# Fitting a minibinder to a cytochrome c domain

How does a small helical protein hold a surface where greasy side chains lie among serines, exposed backbone and flexible lysines? Covering nonpolar atoms releases water, but covering polar ones takes away their hydrogen-bonding partners. That is the problem posed by this site on a cytochrome c domain-containing protein from Elusimicrobia bacterium CG1_02_56_21.

Target sequence: MIKRTAAISGILLLCGQAMPSFAAEASRNYKSLCVSCHGKDAKGVPAMTKVFKVAPSEMDLTSEEVQAKADADLAKAIHDGKGKMPAFKNKLSDKQIAELVKFVKTPGAAQKP

Starting 65-residue minibinder: MLEKLIEEFFELLDKAVKQGNPAYIAQAKPAKKIKRRYRKNGVEGLSKDEIAFILYNLEVLRENQ

Predicted structure:
């Protein structure tokens, strides 16, 4: 009989626990809460900038300006809102917000929904 | 065809607002103005940017169902 301890030690080969991760949760939260305005590629959505009457740069998360901001500054914007961007503090925990910041700062992550 | 898509958008938006999605709550005021013009004037009452706004968000809302 195959030793189950060795198979269980290969937990990464079992589908159950390797799938749910903070990165996967951040991807789902981005799709459900952020894509509407920031786009699947995080570069913003022209129709949204026109309807809200904001500059395209205000919705582009891939810009050097946004990417250079401290993680805490991005987290505060998500937590409290900024301008036309609503606050998410009543929908997301501080940990979920921090994971969204990591997601936005991970090259290519938003471009592959 | 386009009218059915526009009407589906308003239905899914209302659902997302009632579920507390802050992104769609933020869209509710401009969407309400668009809906009123649509009800009065049909598709011809909407700009190309407003139609693009509707169709983009319909796609996103459908994918998040």
């Amino acid at each position: 009989m195959i030793k189950r301890t060795a198979a269980i030690s290969g937990i990464l080969l079992l589908c159950g626990q390797a799938m749910p991760s903070f990165a996967a949760e951040a991807s789902r939260n981005y799709k459900s809460l952020c894509v509407s305005c920031h786009g699947k590629d995080a570069k913003g959505v022209p129709a949204m900038t026109k309807v809200f009457k904001v500059a395209p740069s205000e919705m582009d998360l891939t810009s050097e300006e946004v990417q250079a901001k401290a993680d805490a500054d991005l987290a505060k914007a998500i937590h409290d809102g900024k301008g036309k961007m609503p606050a998410f503090k009543n929908k997301l925990s501080d940990k979920q917000i921090a994971e969204l910041v990591k997601f936005v700062k991970t090259p290519g992550a938003a471009q592959k929904p | 065809m386009l009218e059915k898509l526009i009407e589906e958008f308003f239905e899914l938006l209302d659902k997302a607002v009632k579920q507390g999605n802050p992104a769609y709550i933020a869209q509710a005021k401009p969407a309400k103005k668009i809906k009123r013009r649509y009800r009065k004037n049909g598709v011809e009452g909407l700009s190309k940017d407003e139609i693009a706004f509707i169709l983009y968000n319909l796609e996103v809302l459908r994918e998040n169902q």

All structures and binding outcomes here are computer predictions, not measurements. Each mutant is built from and compared with the incumbent, the best design so far. Replacements are always in the binder.

## A26→T

Problem: A26, in helix 2, rests against target P86. Is A26→T a neutral change for predicted binding?

Solution: Yes, neutral, so the starting design remains the incumbent. The larger threonine keeps P86 and also reaches target F52, but that apparently adds little.

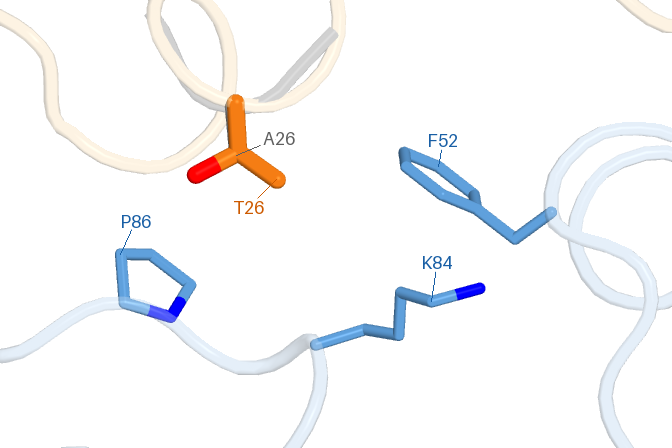
A26→T beside target F52, K84 and P86, with the old side chain gray, the new one orange and target residues blue. Throughout, dashed lines are the polar contacts of just the one model drawn; only those that persist from model to model count as bonds in the text.

## L5→E + Q27→P

Problem: L5, in helix 1, has no lasting target contact. Q27, in helix 2, hydrogen-bonds to target S36 and touches M48 and F52. Would these replacements strengthen the modelled grip?

Solution: No, they weaken it. E5 stays out of contact, P27 keeps only M48, and binder N21, P22 and Y24 lose contacts. Proline lacks a backbone amide hydrogen and may distort helix 2, though L5→E could contribute.

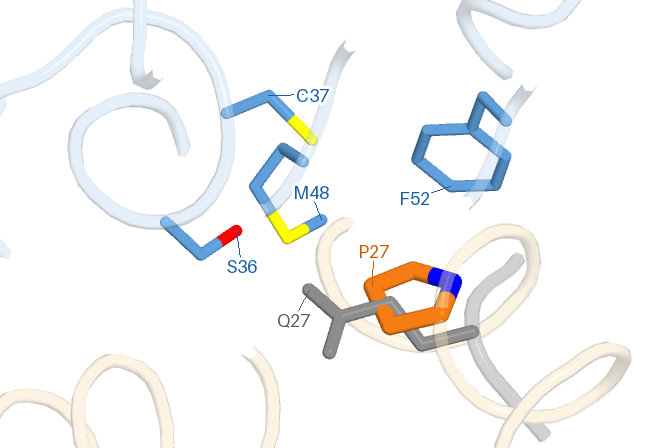
Q27→P beside target S36, M48 and F52.

## G20→E + N57→Q

Problem: Loop residue G20 grazes target K91, while N57, in helix 3, hydrogen-bonds to target S36. What does this pair do to the complex's computed strength?

Solution: Nothing notable, and the incumbent stays. Q57 bonds to the S36 backbone and reaches target M48, perhaps an even trade. E20 forms no salt bridge with K91.

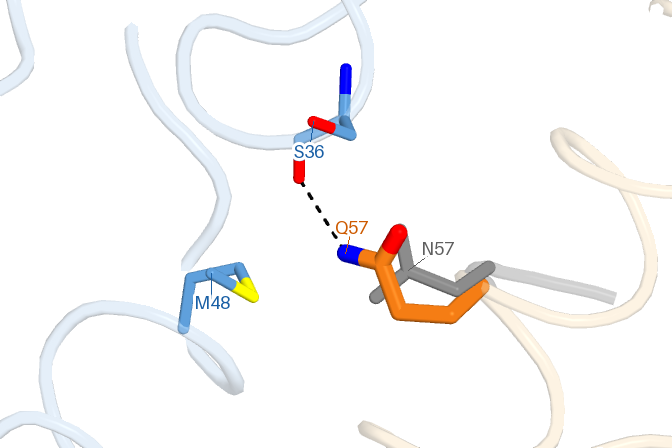
N57→Q beside target S36 and M48.

## Y24→E + E59→A

Problem: Y24, in helix 2, leans on target S36, and E59, in helix 3, forms a salt bridge with target K40. Up, down or flat: where does predicted binding go?

Solution: Down. E24 only brushes S36, A59 loses touch with the target, and binder N57 loses its hydrogen bond. Removing either the aromatic cover or the charge pair could explain the decline.

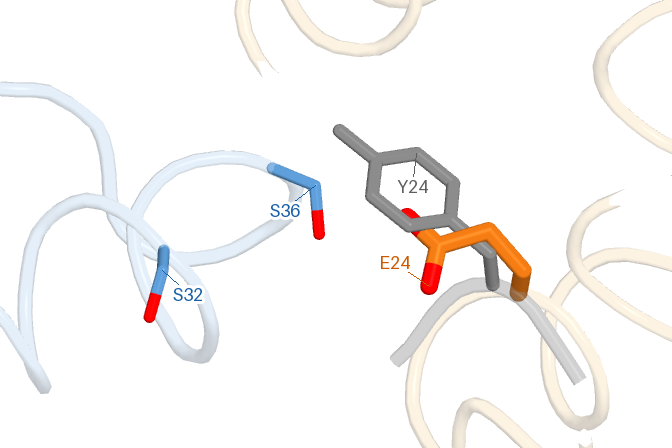
Y24→E beside target S32 and S36.

## V60→Y

Problem: V60, in helix 3, sits against target V35. If the binder carried V60→Y, would its modelled binding get stronger?

Solution: No, it would weaken. Tyrosine still meets V35, but binder N57, E63 and N64 lose their polar links to the target. The ring probably takes too much room for the helix to settle.

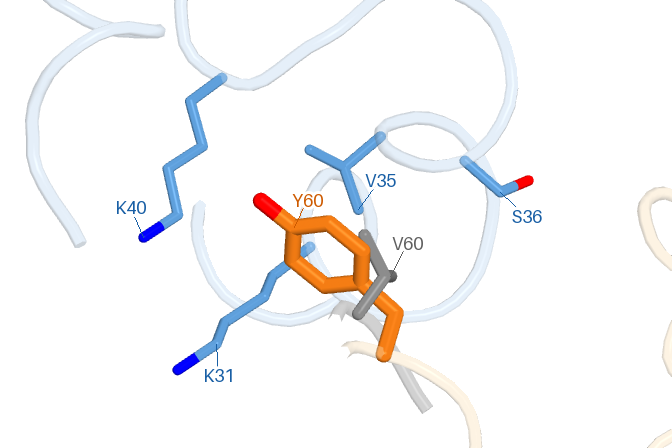
V60→Y beside target K31, V35, S36 and K40.

## N21→L + Q27→P

Problem: Loop residue N21 hydrogen-bonds to the backbone of target S32, and Q27 engages target S36, M48 and F52. Is this pair neutral for predicted binding?

Solution: No, it is severely detrimental. The mutant cannot be placed reliably, so its contacts are unknown. Leucine's side chain cannot hydrogen-bond, which may compound strain from the proline.

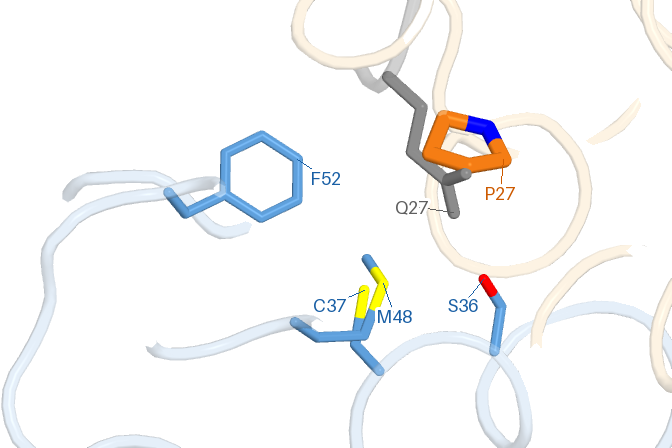
Q27→P, with the mutant overlaid on the incumbent's pose, beside target S36, M48 and F52.

## A26→S + Y56→V

Problem: A26 touches target P86. Y56, in helix 3, lies across target V35, S36 and V45 and hydrogen-bonds to the V35 backbone. Would these replacements tighten the computed grip?

Solution: No, they loosen it greatly. S26 keeps P86, but V56 retains only V45, and binder N57 loses its bond to target S36. Valine is the likelier culprit, being short and unable to offer a polar tip.

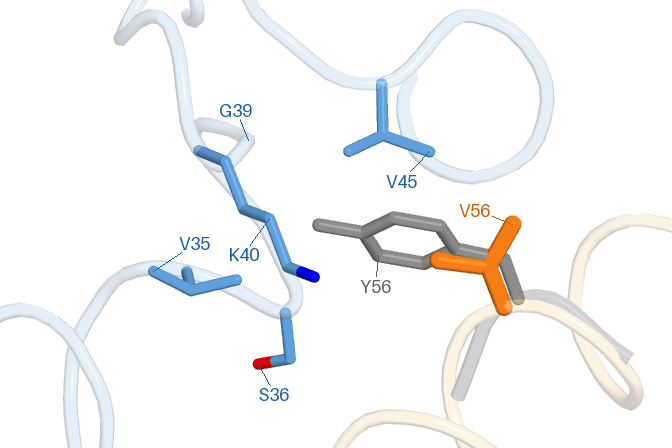
Y56→V beside target V35, S36 and V45.

## P22→K

Problem: P22, early in helix 2, nestles against target P86, F88 and K91. What does lysine here do to the complex's predicted strength?

Solution: Nothing notable, so it is not kept. K22 retains F88 and bonds to the backbone of target A87. Binder A23 gains contacts while N21 and Q27 lose hydrogen bonds, suggesting that gains and losses cancel.

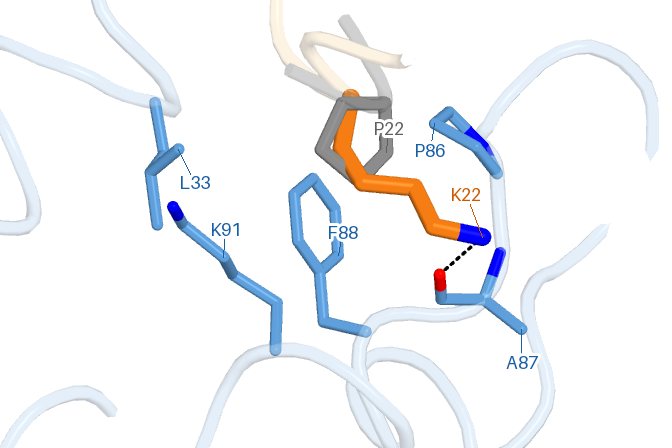
P22→K beside target P86, A87, F88 and K91.

## A23→D + Y56→V

Problem: A23, in helix 2, skims target L33, P86 and F88, while Y56 spans target V35, S36 and V45. Does modelled binding go up, go down or stay flat?

Solution: Sharply down, with no trustworthy bound arrangement to inspect. Valine at 56 is again suspect, and a charged aspartate beside nonpolar residues may add its own penalty.

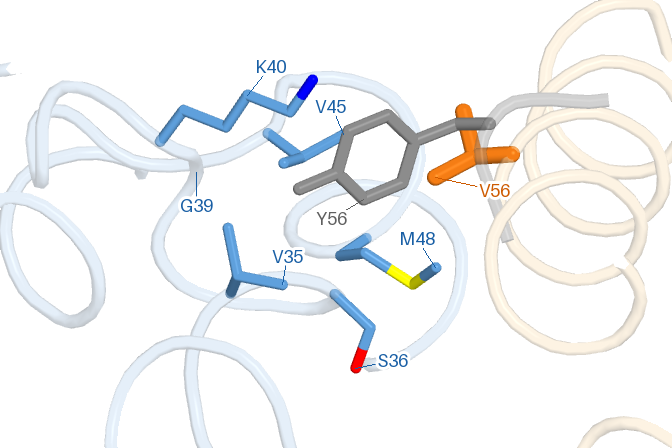
Y56→V beside target V35, S36, V45 and M48.

## P22→E

Problem: P22 contacts target P86, F88 and K91. If the binder carried glutamate here, would binding be expected to strengthen?

Solution: No, it is expected to weaken. E22 keeps those neighbors and adds a salt bridge to K91, while distant binder N57 loses its hydrogen bond. The local contacts do not explain the decline.

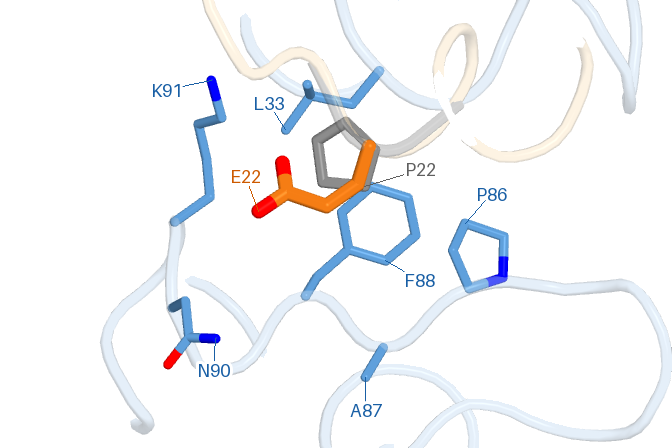
P22→E beside target P86, F88 and K91.

## Q27→P + N64→Q

Problem: Q27 meets target S36, M48 and F52. N64, late in helix 3, bonds to the backbone of target K31 and touches S32. Is this pair neutral for computed binding?

Solution: No, it is detrimental. Q64 bonds to the K31 and S32 backbones and P27 keeps M48 and F52, but hydrogen bonds from binder positions 21, 27 and 57 disappear. Proline may again be disturbing helix 2.

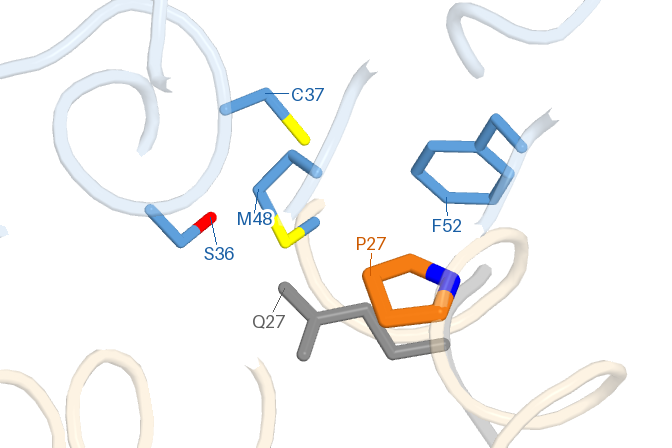
Q27→P beside target S36, C37, M48 and F52.

## F53→I + E63→L

Problem: In helix 3, F53 presses against target M48 and V51, and E63 pairs with target K40. Would these replacements strengthen the predicted grip?

Solution: No, they weaken it. I53 keeps its neighbors and adds target A47, but L63 hardly reaches K40, and binder D49 leaves target K50. Giving up a salt bridge for so little packing may be the cost, as may losing the ring at 53.

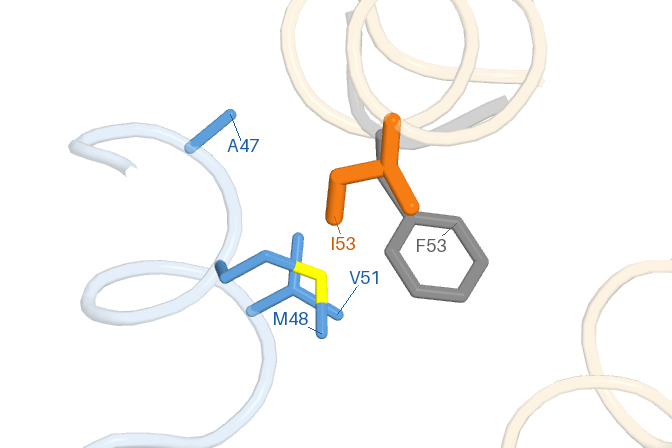
F53→I beside target A47, M48 and V51.

## A26→T + E63→W

Problem: The incumbent is still the starting design, with A26 against target P86 and E63 salt-bridged to target K40. What does this pair do to the complex's modelled strength?

Solution: It strengthens it, and this mutant becomes the incumbent. T26 adds target F52. W63 spreads over target K31, V35, K40 and P113, and its backbone hydrogen-bonds to K31. Since A26→T alone is neutral, the broad indole probably supplies the gain, covering nonpolar surface that includes the lysines' hydrocarbon stems.

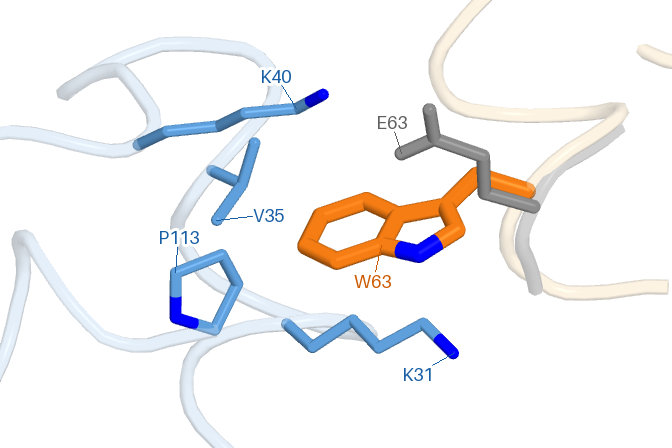
E63→W beside target K31, V35, K40 and P113.

## G20→E + W63→E

Problem: G20 lies at the edge of target K91, and W63 covers target K31, V35, K40 and P113. Up, down or flat: how does predicted binding respond?

Solution: Down, so the incumbent stays. E63 recovers the K40 salt bridge but gives up the broad packing, while E20 still only grazes K91. This supports the inference that coverage matters more than charge at 63.

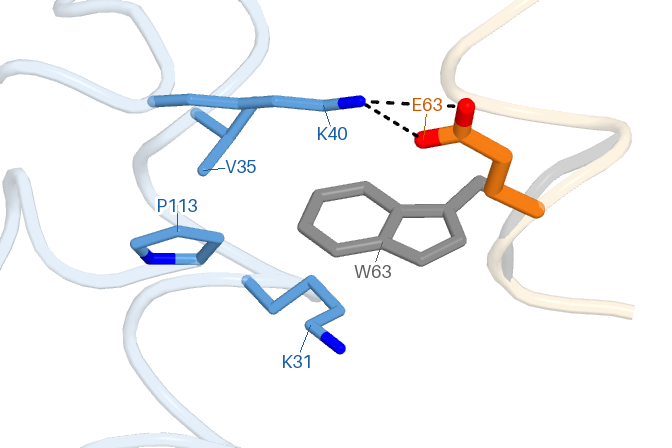
W63→E beside target K31, V35, K40 and P113.

## N57→L

Problem: N57 hydrogen-bonds to target S36. If the binder carried N57→L, would its computed binding get stronger?

Solution: Yes, and L57 joins T26 and W63 in the incumbent. Leucine fits against target S36 and M48, while binder Q27 gains a bond to the S36 backbone and binder Y56 reaches M48. Nonpolar packing beside methionine seems to outweigh the lost hydrogen bond.

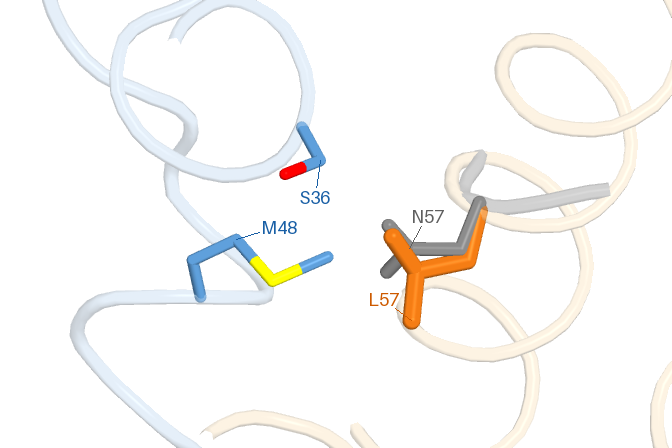
N57→L beside target S36 and M48.

## Q27→A + Y56→H

Problem: Q27 now bonds to the side chain and backbone of target S36 and touches C37 and F52. Y56 bonds to the backbone of target V35 and contacts S36, V45 and M48. Is this pair neutral for predicted binding?

Solution: No, it is beneficial, and both replacements enter the incumbent. A27 merely brushes F52, while H56 keeps V45 and M48 and bonds to the S36 backbone. Alanine suits a helix as proline does not, and histidine offers a hydrogen-bonding ring as valine does not. Either or both may account for the gain.

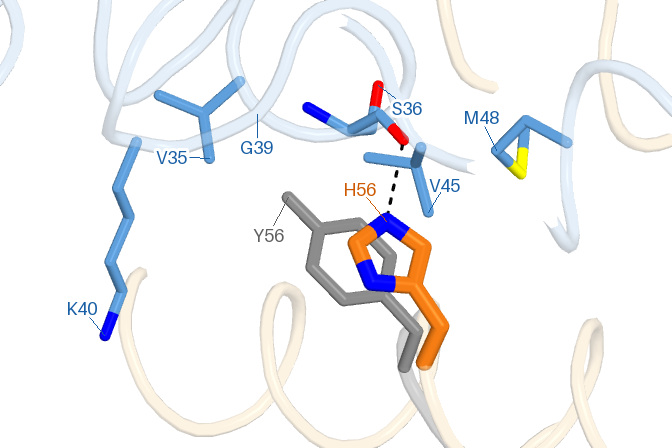
Y56→H beside target V35, S36, V45 and M48.

## E50→N + L57→H

Problem: In helix 3, E50 lightly touches target V51, and L57 lies against target S36 and M48. Would these replacements strengthen the modelled grip?

Solution: No, they weaken it greatly, and neither is kept. N50 makes no lasting contact, H57 keeps leucine's neighbors, and binder H56 trades M48 for S36. Binder E59 regains its salt bridge with target K40. These shifts hardly explain so large a drop; burying a polar ring beside methionine may be costly, though E50→N could share the blame.

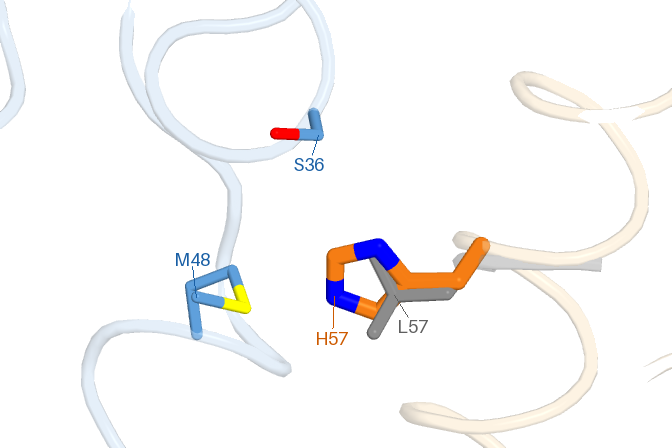
L57→H beside target S36 and M48.

## The resulting design

The overall best carries A26→T + Q27→A + Y56→H + N57→L + E63→W. It is predicted to bind far better than the starting design, with a confidently modelled interface.

Final sequence: MLEKLIEEFFELLDKAVKQGNPAYITAAKPAKKIKRRYRKNGVEGLSKDEIAFILHLLEVLRWNQ

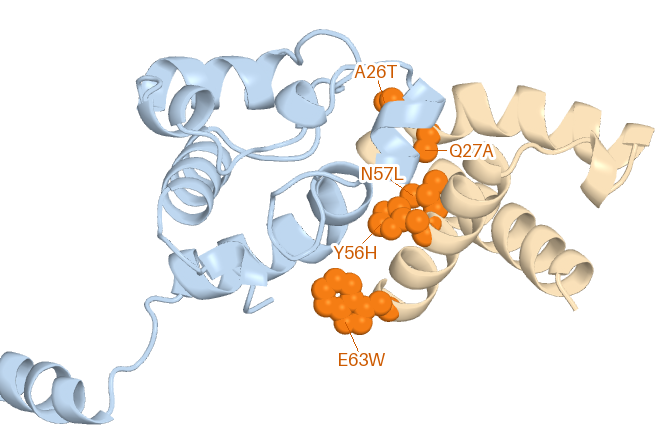
The whole final complex, with the target pale blue, the binder pale orange and side chains that differ from the start as orange spheres.

## What this target wants

The predictions favor a largely nonpolar face on binder helix 3, supported by hydrogen bonds to the target backbone. They prefer a hydrogen-bonding ring at 56, leucine at 57 against target S36 and M48, compact valine at 60, and broad tryptophan at 63 across target K31, V35, K40 and P113. Binder F53 covers target M48 and V51, and binder N64 holds the backbone of target K31.

On binder helix 2, P22, Y24, T26 and P30 supply the packing, with neighboring N21 bonded to the backbone of target S32. Position 26 accepts alanine or threonine, and 27 can be as small as alanine, at least alongside binder H56.

The predictions disfavor glutamate at 22 and tyrosine at 60. They also warn against proline at 27, valine at 56 and histidine at 57, although these appear only in paired replacements. Despite the site's many lysines, the best design makes no salt bridge with it, and close, well-sized packing appears to count for more than opposite charge.